# Antibody Fv variants against a HicA family toxin

The target was a HicA family toxin from Microbacteriaceae, the toxic partner of a bacterial toxin-antitoxin (addiction) module. The site covered several strands, a short loop and one side of a helix.

Target sequence: MVKEVKQREVERVLAAEGWILARTKGGHNVWKSPDGESLAIPTHGTVSPGVVRQVLKRVPGAPERWR

Starting Fv, with heavy chain (HC) and light chain (LC): VH: EVQLVESGGGLVQPGGSLRLSCAASGFTFSDYNMNWVRQAPGKGLEWVGEILYKSQSYTTHYAESVKGRFTISRDDSKNSLYLQMNSLKTEDTAVYYCARDGGNRGGGGGGEGLSEPWGQGTTVTVSS VL: DIVMTQTPLSLSVTPGQPASISCKSSQSFDETEGYLFLNWVLQKPGQSPQRLIYEVSNRDSGVPDRFSGSGSGTDFTLKISRVEAEDVGVYYCMQYFYKHTFGQGTKLEIK

In silico complex, binder last:
Amino acid sequence: MVKEVKQREVERVLAAEGWILARTKGGHNVWKSPDGESLAIPTHGTVSPGVVRQVLKRVPGAPERWR
Amino acid sequence: EVQLVESGGGLVQPGGSLRLSCAASGFTFSDYNMNWVRQAPGKGLEWVGEILYKSQSYTTHYAESVKGRFTISRDDSKNSLYLQMNSLKTEDTAVYYCARDGGNRGGGGGGEGLSEPWGQGTTVTVSS
Amino acid sequence: DIVMTQTPLSLSVTPGQPASISCKSSQSFDETEGYLFLNWVLQKPGQSPQRLIYEVSNRDSGVPDRFSGSGSGTDFTLKISRVEAEDVGVYYCMQYFYKHTFGQGTKLEIK
């Protein structure tokens, strides 16, 4: 069961997996994959299970413990 | 006032090369992603490519139609964006616009994706 | 690549009447907590393009409230509740989820 994760931890994983922070905006940080796909991460301190599932789907190296 | 001014367009033969410039003023250029967009005569808008801002290692992405032939670069010390076009084809004939995108501070207007401003455009004609 | 399909490609509208433009994407954008990767752009005759609506439904500064955007998944709509003469031009939807892709454009004219 996917649970919320701290924003800082999600973004650290994205950076480690080669994603680039492309835009910063008050409510979201928009990251781009190496081939140009976008993913928006809320900037409210924690990331909901829905967003964590998107990271798990699109980022192969995302931690198994988030599942 | 925030401005983008394109230059370097002209007439060139197929197979030739041309370099476009975009001069930026009125904002912190190094904080913003930048894009090139083109419009063939009588046609719609077509995205050409993007270059991300400095803290994103100036990563570039291109439309498939230009990949391998066009190269986007920037010089933040000169507030300038460039498009190097090689192996030009007649279908590259278009008005070329530069456009500011979001970046470190989330570009003006609180929006994302090709925010204001856009330049006035520079015309490239590829013809024999 | 993500293909954006607009309908209609041309609209002729009596002043004061509503207009509606549809934009359909070839795949869903993986939305995250209300962040939507779709904008609307207007190019008035003889002018450079300008952004009208960002993130599906947010009007840019100075855009009249007669313009509204909506949609989700693959289906997006721009509506003008009462068309005025200054609304003439070509309207494009644009996705920026994966690279950037414009729709074909919808030309709005006054009859």
């Amino acid at each position: 069961m996917v649970k919320e994760v701290k924003q800082r931890e999600v973004e650290r994983v994205l950076a480690a997996e080669g994603w680039i922070l492309a835009r910063t905006k008050g409510g979201h940080n928009v990251w781009k994959s190496p081939d140009g796909e976008s993913l928006a991460i809320p900037t409210h301190g924690t990331v909901s299970p829905g967003v964590v599932r998107q990271v798990l789907k699109r980022v192969p190296g995302a931690p198994e413990r988030w599942r | 006032e925030v401005q983008l001014v394109e230059s370097g367009g002209g007439l060139v033969q197929p197979g030739g090369s041309l370099r476009l410039s975009c001069a930026a003023s009125g904002f912190t250029f190094s904080d913003y992603n930048m894009n090139w967009v083109r419009q063939a005569p009588g046609k719609g808008l077509e995205w050409v490519g993007e270059i991300l801002y400095k803290s994103q290692s100036y990563t570039t992405h291109y439309a498939e139609s230009v990949k391998g032939r066009f190269t986007i670069s920037r010089d933040d010390s000169k507030n300038s964006l460039y498009l190097q076009m090689n192996s030009l084809k007649t279908e590259d004939t278009a008005v070329y616009y530069c456009a500011r995108d979001g970046g470190n501070r989330g570009g003006g207007g609180g929006g994302e994706g090709l925010s204001e401003p856009w330049g006035q455009g520079t015309t490239v004609t590829v013809s024999s | 690549d993500i293909v954006m399909t607009q309908t209609p490609l041309s609209l002729s509208v009596t002043p004061g009447q509503p207009a509606s433009i549809s934009c359909k994407s070839s795949q869903s954008f993986d939305e995250t907590e209300g962040y939507l990767f779709l904008n609307w752009v207007l190019q008035k005759p003889g002018q450079s393009p300008q952004r009208l609506i960002y993130e599906v439904s947010n009007r840019d500064s100075g855009v009249p409230d007669r313009f509204s955007g909506s949609g989700s998944g693959t289906d997006f709509t721009l509506k003008i509740s009462r068309v005025e003469a200054e609304d003439v031009g070509v309207y494009y939807c644009m996705q920026y989820f994966y690279k950037h892709t414009f729709g074909q454009g919808t030309k709005l004219e006054i009859k």

Numbering is sequential along each chain, not by an antibody scheme, and residues without an HC or LC label belong to the target. The site's strands included I20 to K25, H28, V30, K32 and G36 to S38. The loop held P34 and D35, and the helix presented G50, V51, Q54 and R58.

All structures and outcomes here were computed, and only experiments could confirm them. Each round was compared with the baseline, the best design up to that point.

## Round 1: HC N104->S

In CDR-H3, HC N104 hydrogen-bonded to T24 through its backbone. Serine scored about level with it, so the baseline stayed.

The new residue only grazed A22, R23 and T24. HC G103 lost its bond to the T24 backbone and HC L52 left A22, while HC H61 gained contact with D35, which may have compensated.

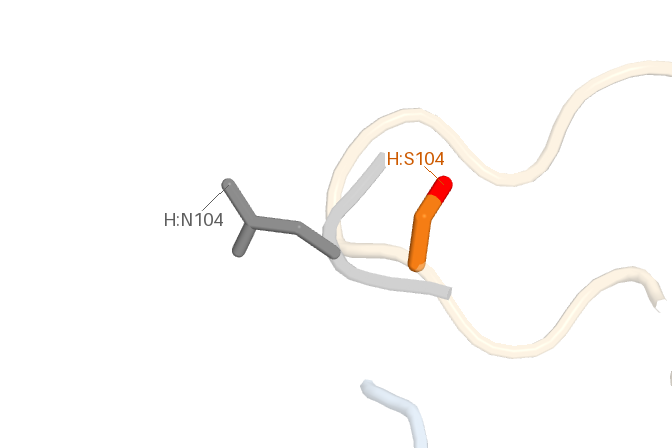
HC N104->S, with the old binder laid onto the new pose, the old side chain gray and the new one orange; target residues, blue in other close-ups, are too distant to be drawn. Throughout, dashed lines are the polar contacts of just the one model drawn; some don't hold up in repeat predictions, and the text doesn't count them.

## Round 2: HC Q56->P / HC G103->E

HC Q56 in CDR-H2 lay against I20 and L21 and bonded to the L21 backbone, while HC G103 in CDR-H3 made backbone hydrogen bonds to T24. The pair was superior by the score and became the baseline.

The proline had no lasting target contact, and the glutamate just reached R23. However, HC L52 moved from A22 to I20, and HC Y53 took over the packing and backbone bond at L21. A better seating of CDR-H2 may explain the gain, but neither mutation was tested alone.

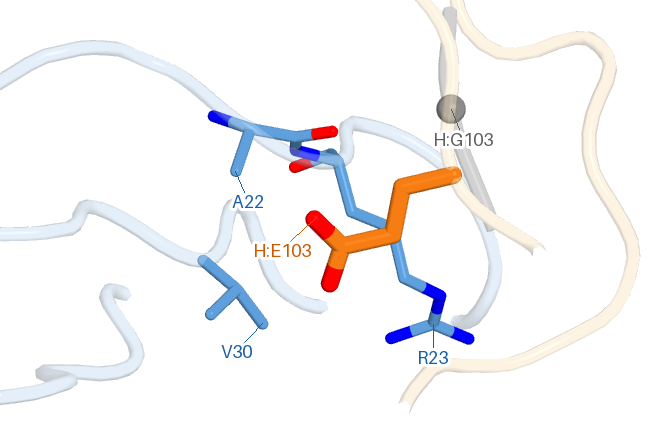
HC G103->E with target A22, R23 and V30.

## Round 3: LC Y96->S

The backbone of LC Y96, in CDR-L3, hydrogen-bonded to S38. By the score, serine proved superior, and it was carried forward.

The S38 bond survived, as it did not need the ring. HC E103 gained contact with K25, and the backbones of HC R105 and HC G107 bonded to T24, though some contacts went, including HC E112 with V30. The smaller side chain possibly gave the neighbouring loops room to settle.

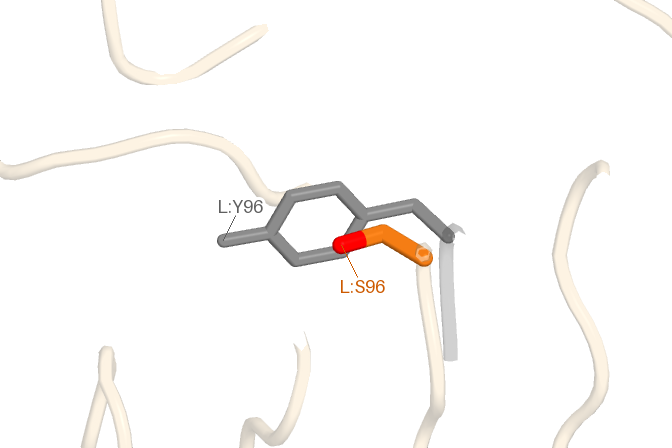
LC Y96->S, with no target residue near enough to draw.

## Round 4: LC Y98->G

LC Y98 in CDR-L3 rested across D35, G36 and E37. The glycine variant was inferior by the score and was set aside.

Glycine scarcely reached G36 and E37, and HC H61 lost its contacts with S33, P34 and D35. The ring probably supplied a broad surface for this turn of the target to lie against.

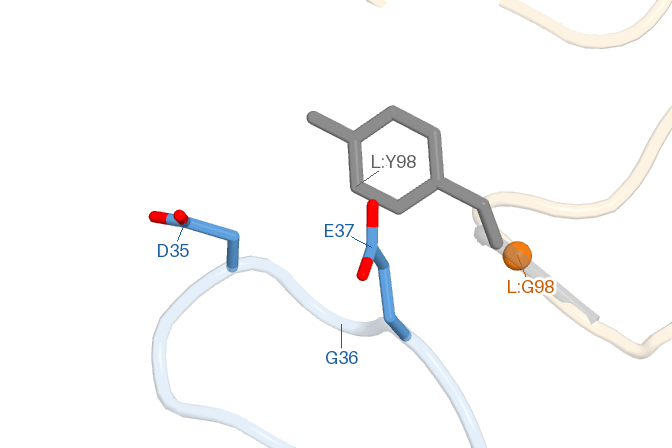
LC Y98->G with target D35, G36 and E37.

## Round 5: LC F37->L

LC F37 in CDR-L1 sat against V30 and S38. Leucine came out far inferior, leaving the baseline unchanged.

The complex could not be modelled reliably, so the new contacts were unknown. Leucine is also hydrophobic, which suggests that the size or flatness of the ring mattered.

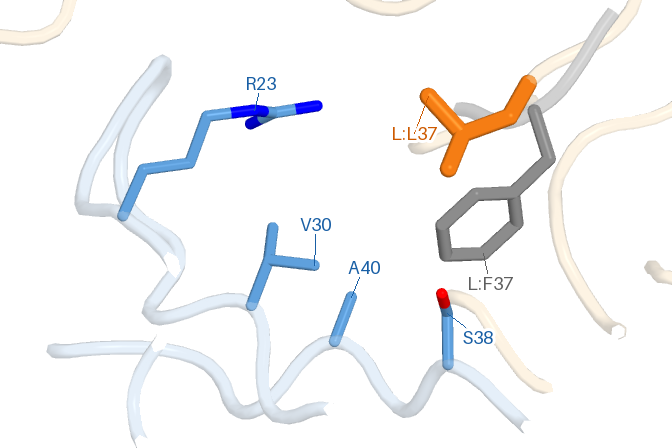
LC F37->L with target R23, V30, S38 and A40.

## Round 6: LC Y98->T

Threonine replaced the LC tyrosine that covered D35, G36 and E37. The score rated the result far inferior to the baseline.

Only glancing contacts with G36 and E37 remained, and HC R105 and HC G107 lost their bonds to T24. A hydroxyl on a short, branched side chain apparently could not substitute for the reach of the ring.

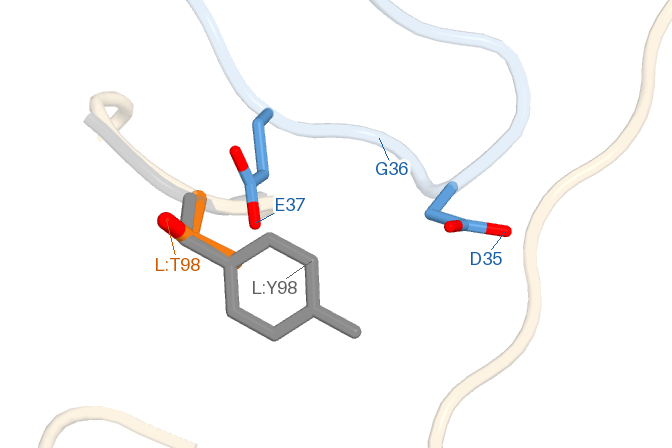
LC Y98->T with target D35, G36 and E37.

## Round 7: HC S55->G / LC Y35->N

In the baseline, HC S55 in CDR-H2 only brushed I20, as LC Y35 in CDR-L1 did H28. Changing both gave a design far inferior by the score.

No dependable pose emerged, and such light contacts do not explain the drop. Either residue may have supported the shape of its loop, but their effects could not be separated.

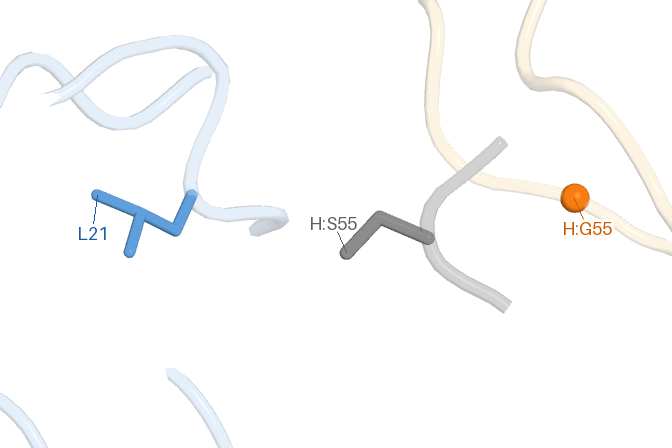
HC S55->G with target L21, the variant laid onto the earlier design's pose.

## Round 8: HC E50->D

HC E50 in CDR-H2 formed a salt bridge with K32. With aspartate there, the design was far inferior and was not kept.

The new residue held no stable target contact. The pose shifted, HC Y53 left A22, and HC R105 and HC G107 let go of T24. Aspartate keeps the charge but is one methylene shorter, probably too short to reach K32.

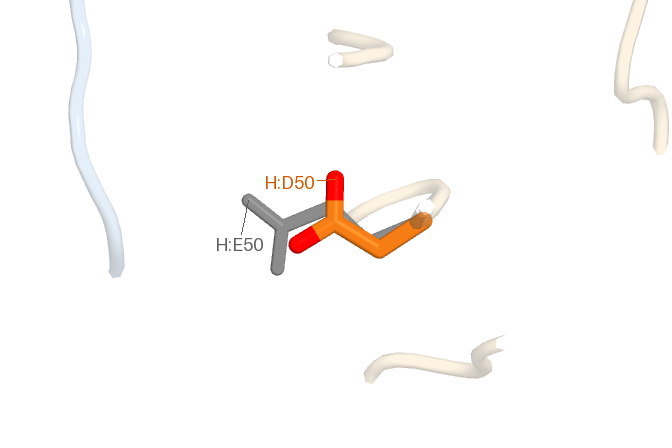
HC E50->D, with the old binder laid onto the new pose and no target residue close enough to draw.

## Round 9: HC R105->Q

HC R105 in CDR-H3 bonded to T24 through its backbone. Glutamine was superior by the score and joined the baseline.

It only skimmed T24. HC G107 also lost its T24 bond, and HC E103 no longer lay against R23 and K25, so the contacts do not account for the gain. One possibility is that removing a positive charge eased repulsion from this basic stretch of the target.

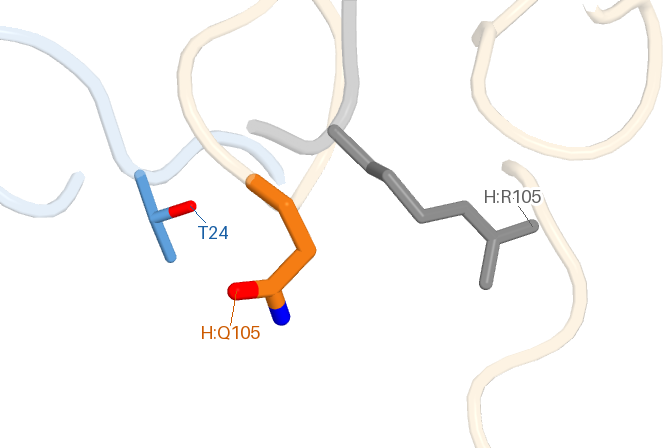
HC R105->Q with target T24.

## Round 10: LC E33->L / LC F97->Y

LC E33 in CDR-L1 hydrogen-bonded to H28 and lay against H28 and A40. LC F97 in CDR-L3 made backbone bonds to S38 and leaned on R58. Together the mutations were inferior by the score, and neither was kept.

The tyrosine retained the old contacts and added a hydrogen bond to R58. The leucine touched A40 and P42 but gave up H28, and LC D30 lost its salt bridge to R58. These polar losses may have outweighed the new bond, though neither mutation can be blamed alone.

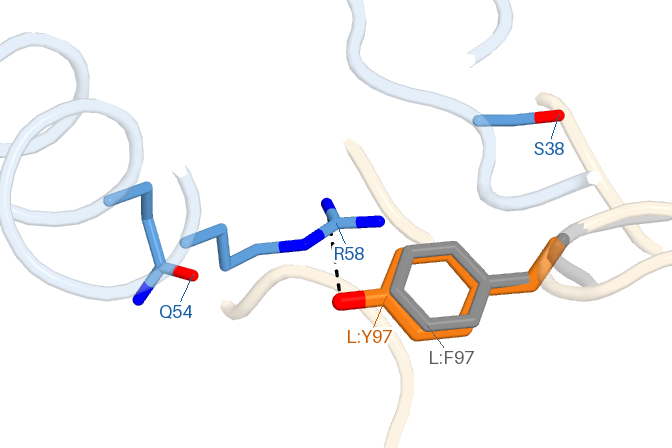
LC F97->Y with target S38, Q54 and R58.

## Round 11: HC G108->Y / LC Y98->T

HC G108 in CDR-H3 had a marginal contact with K25, and LC Y98 spanned D35 to E37. This variant ranked as far inferior to the baseline.

The added HC tyrosine found no steady partner, and the threonine touched only E37, although LC F37 gained A40. Since threonine alone had done similar harm in round 6, losing the LC ring was probably enough to explain the result.

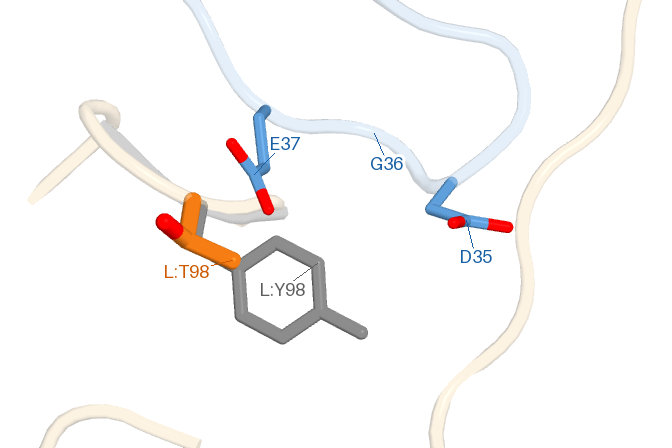
LC Y98->T with target D35, G36 and E37.

## Round 12: LC T32->F

LC T32 in CDR-L1 sat against the helix at G50. By the score, phenylalanine was far inferior.

It still touched G50, and HC E112 gained packing against R23, so the contacts leave the drop unexplained. A bulky ring may be hard to accommodate so close to the helix backbone.

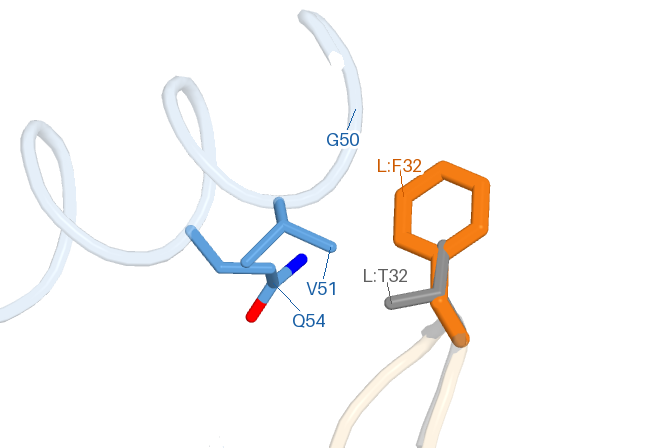
LC T32->F with target G50, V51 and Q54.

## Round 13: HC E112->K

HC E112 in CDR-H3 formed salt bridges with R23 and K32 and rested on V30. Reversing its charge made the design far inferior by the score.

The prediction gave no trustworthy pose. A lysine between two basic target residues would be expected to turn attraction into repulsion.

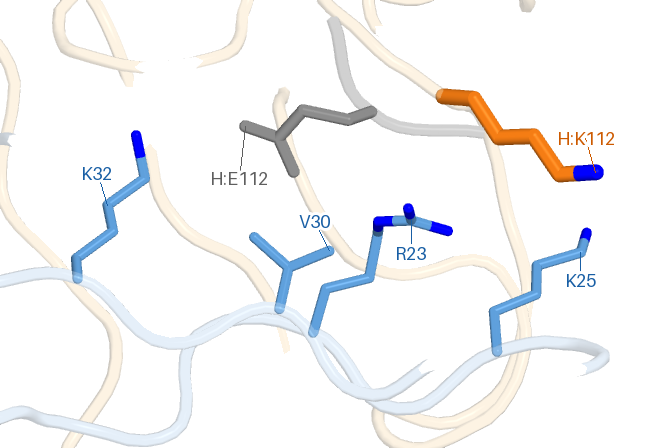
HC E112->K with target R23, K25, V30 and K32, the variant laid onto the earlier design's pose.

## Round 14: LC F37->L

This mutation recurred on the baseline carrying HC Q105, where LC F37 lay against S38. It was again far inferior.

This time a pose was obtained, with leucine hardly reaching V30 and S38. LC E33 exchanged H28 and A40 for P42, LC D30 paired with K57, and LC T32 met V51. The ring therefore seems to help position CDR-L1.

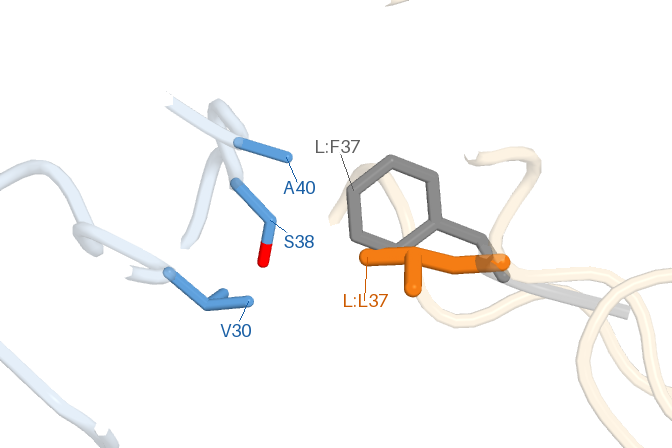
LC F37->L with target V30, S38 and A40.

## Round 15: LC Y98->D

Aspartate took the place of the LC tyrosine lying over D35, G36 and E37. The variant was inferior by the score, and the baseline stood.

The aspartate touched only E37, bringing two negative charges together. Lost packing and repulsion probably outweighed the new contacts of HC G107 with K25 and LC K99 with G36.

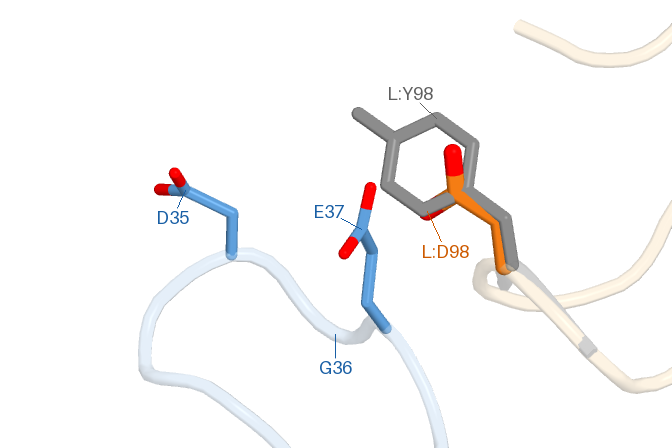
LC Y98->D with target D35, G36 and E37.

## Round 16: HC G108->A / HC G111->N

These CDR-H3 glycines lightly touched K25 and R23, respectively. The double mutant was roughly equivalent by the score and was not adopted.

Neither new residue kept a target contact, while LC Y98 gained a hydrogen bond to D35. Both positions appeared peripheral enough to tolerate these modest side chains.

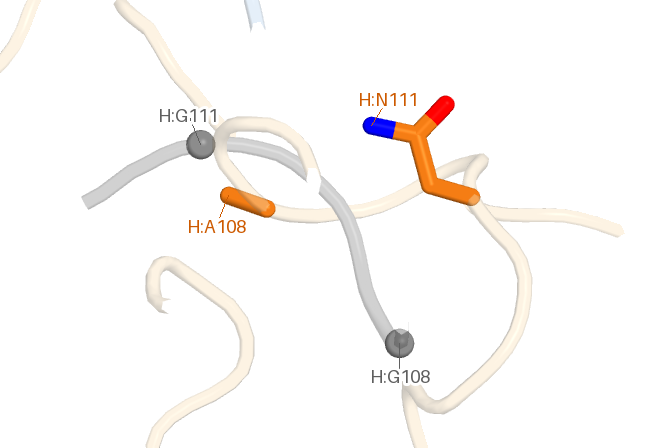
HC G108->A / HC G111->N, with the old binder laid onto the new pose and no target residue near enough to draw.

## Round 17: LC Y98->G

Glycine was tried again, now alongside HC Q105, in place of the ring covering D35 to E37. Against this baseline it was far inferior by the score.

As in round 4, it only grazed G36 and E37, and HC H61 lost P34 and D35. HC Y53 also lost its L21 bond. Gains elsewhere, including a salt bridge from HC E103 to K25, apparently could not make up for the uncovered turn.

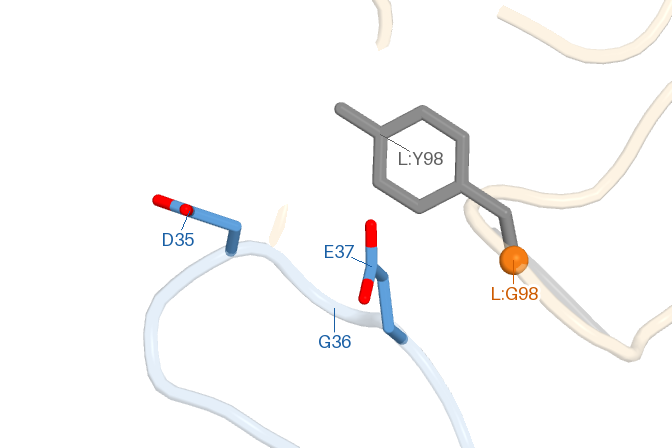
LC Y98->G with target D35, G36 and E37.

## The final design

The best design was the baseline set in round 9, carrying HC Q56->P / HC G103->E / HC R105->Q / LC Y96->S. It was far superior to the start by the score, and its interface was predicted with moderate confidence.

Final sequence: VH: EVQLVESGGGLVQPGGSLRLSCAASGFTFSDYNMNWVRQAPGKGLEWVGEILYKSPSYTTHYAESVKGRFTISRDDSKNSLYLQMNSLKTEDTAVYYCARDGENQGGGGGGEGLSEPWGQGTTVTVSS VL: DIVMTQTPLSLSVTPGQPASISCKSSQSFDETEGYLFLNWVLQKPGQSPQRLIYEVSNRDSGVPDRFSGSGSGTDFTLKISRVEAEDVGVYYCMQSFYKHTFGQGTKLEIK

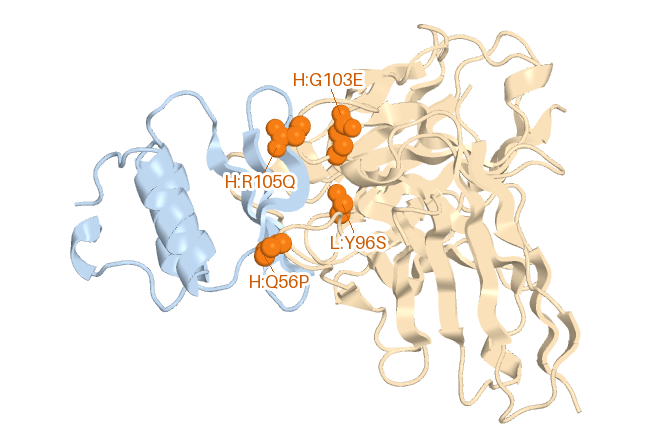
The whole final complex, with the target pale blue, the binder pale orange and the side chains that differ from the start as orange spheres.

## What this target wants from a binder

The predictions favored acidic side chains facing the basic strand residues: HC E50 at K32 and HC E112 between R23 and K32, with LC E55 also pairing with R23. They favored aromatic rings at LC F37, against S38, and LC Y98, across D35 to E37. Beside the helix at G50, the small LC T32 was preferred to phenylalanine.

Backbone hydrogen bonds carried much of the remaining modelled interface, from LC S96 and LC F97 to S38 and from LC K99 to G36. HC N33, HC Y53 and HC H61 bonded to the target's backbone, while LC E33 engaged H28 and LC D30 engaged R58, though none of these five was mutated alone. Serine was favored over tyrosine at LC 96, glutamine over arginine at HC 105, and HC P56 with HC E103 as a pair.

The predictions argued against shortening HC E50, reversing the charge of HC E112, adding a bulky ring at LC 32, or replacing the rings at LC 37 and LC 98 with smaller groups. They also disfavored the pairs HC S55->G / LC Y35->N and LC E33->L / LC F97->Y.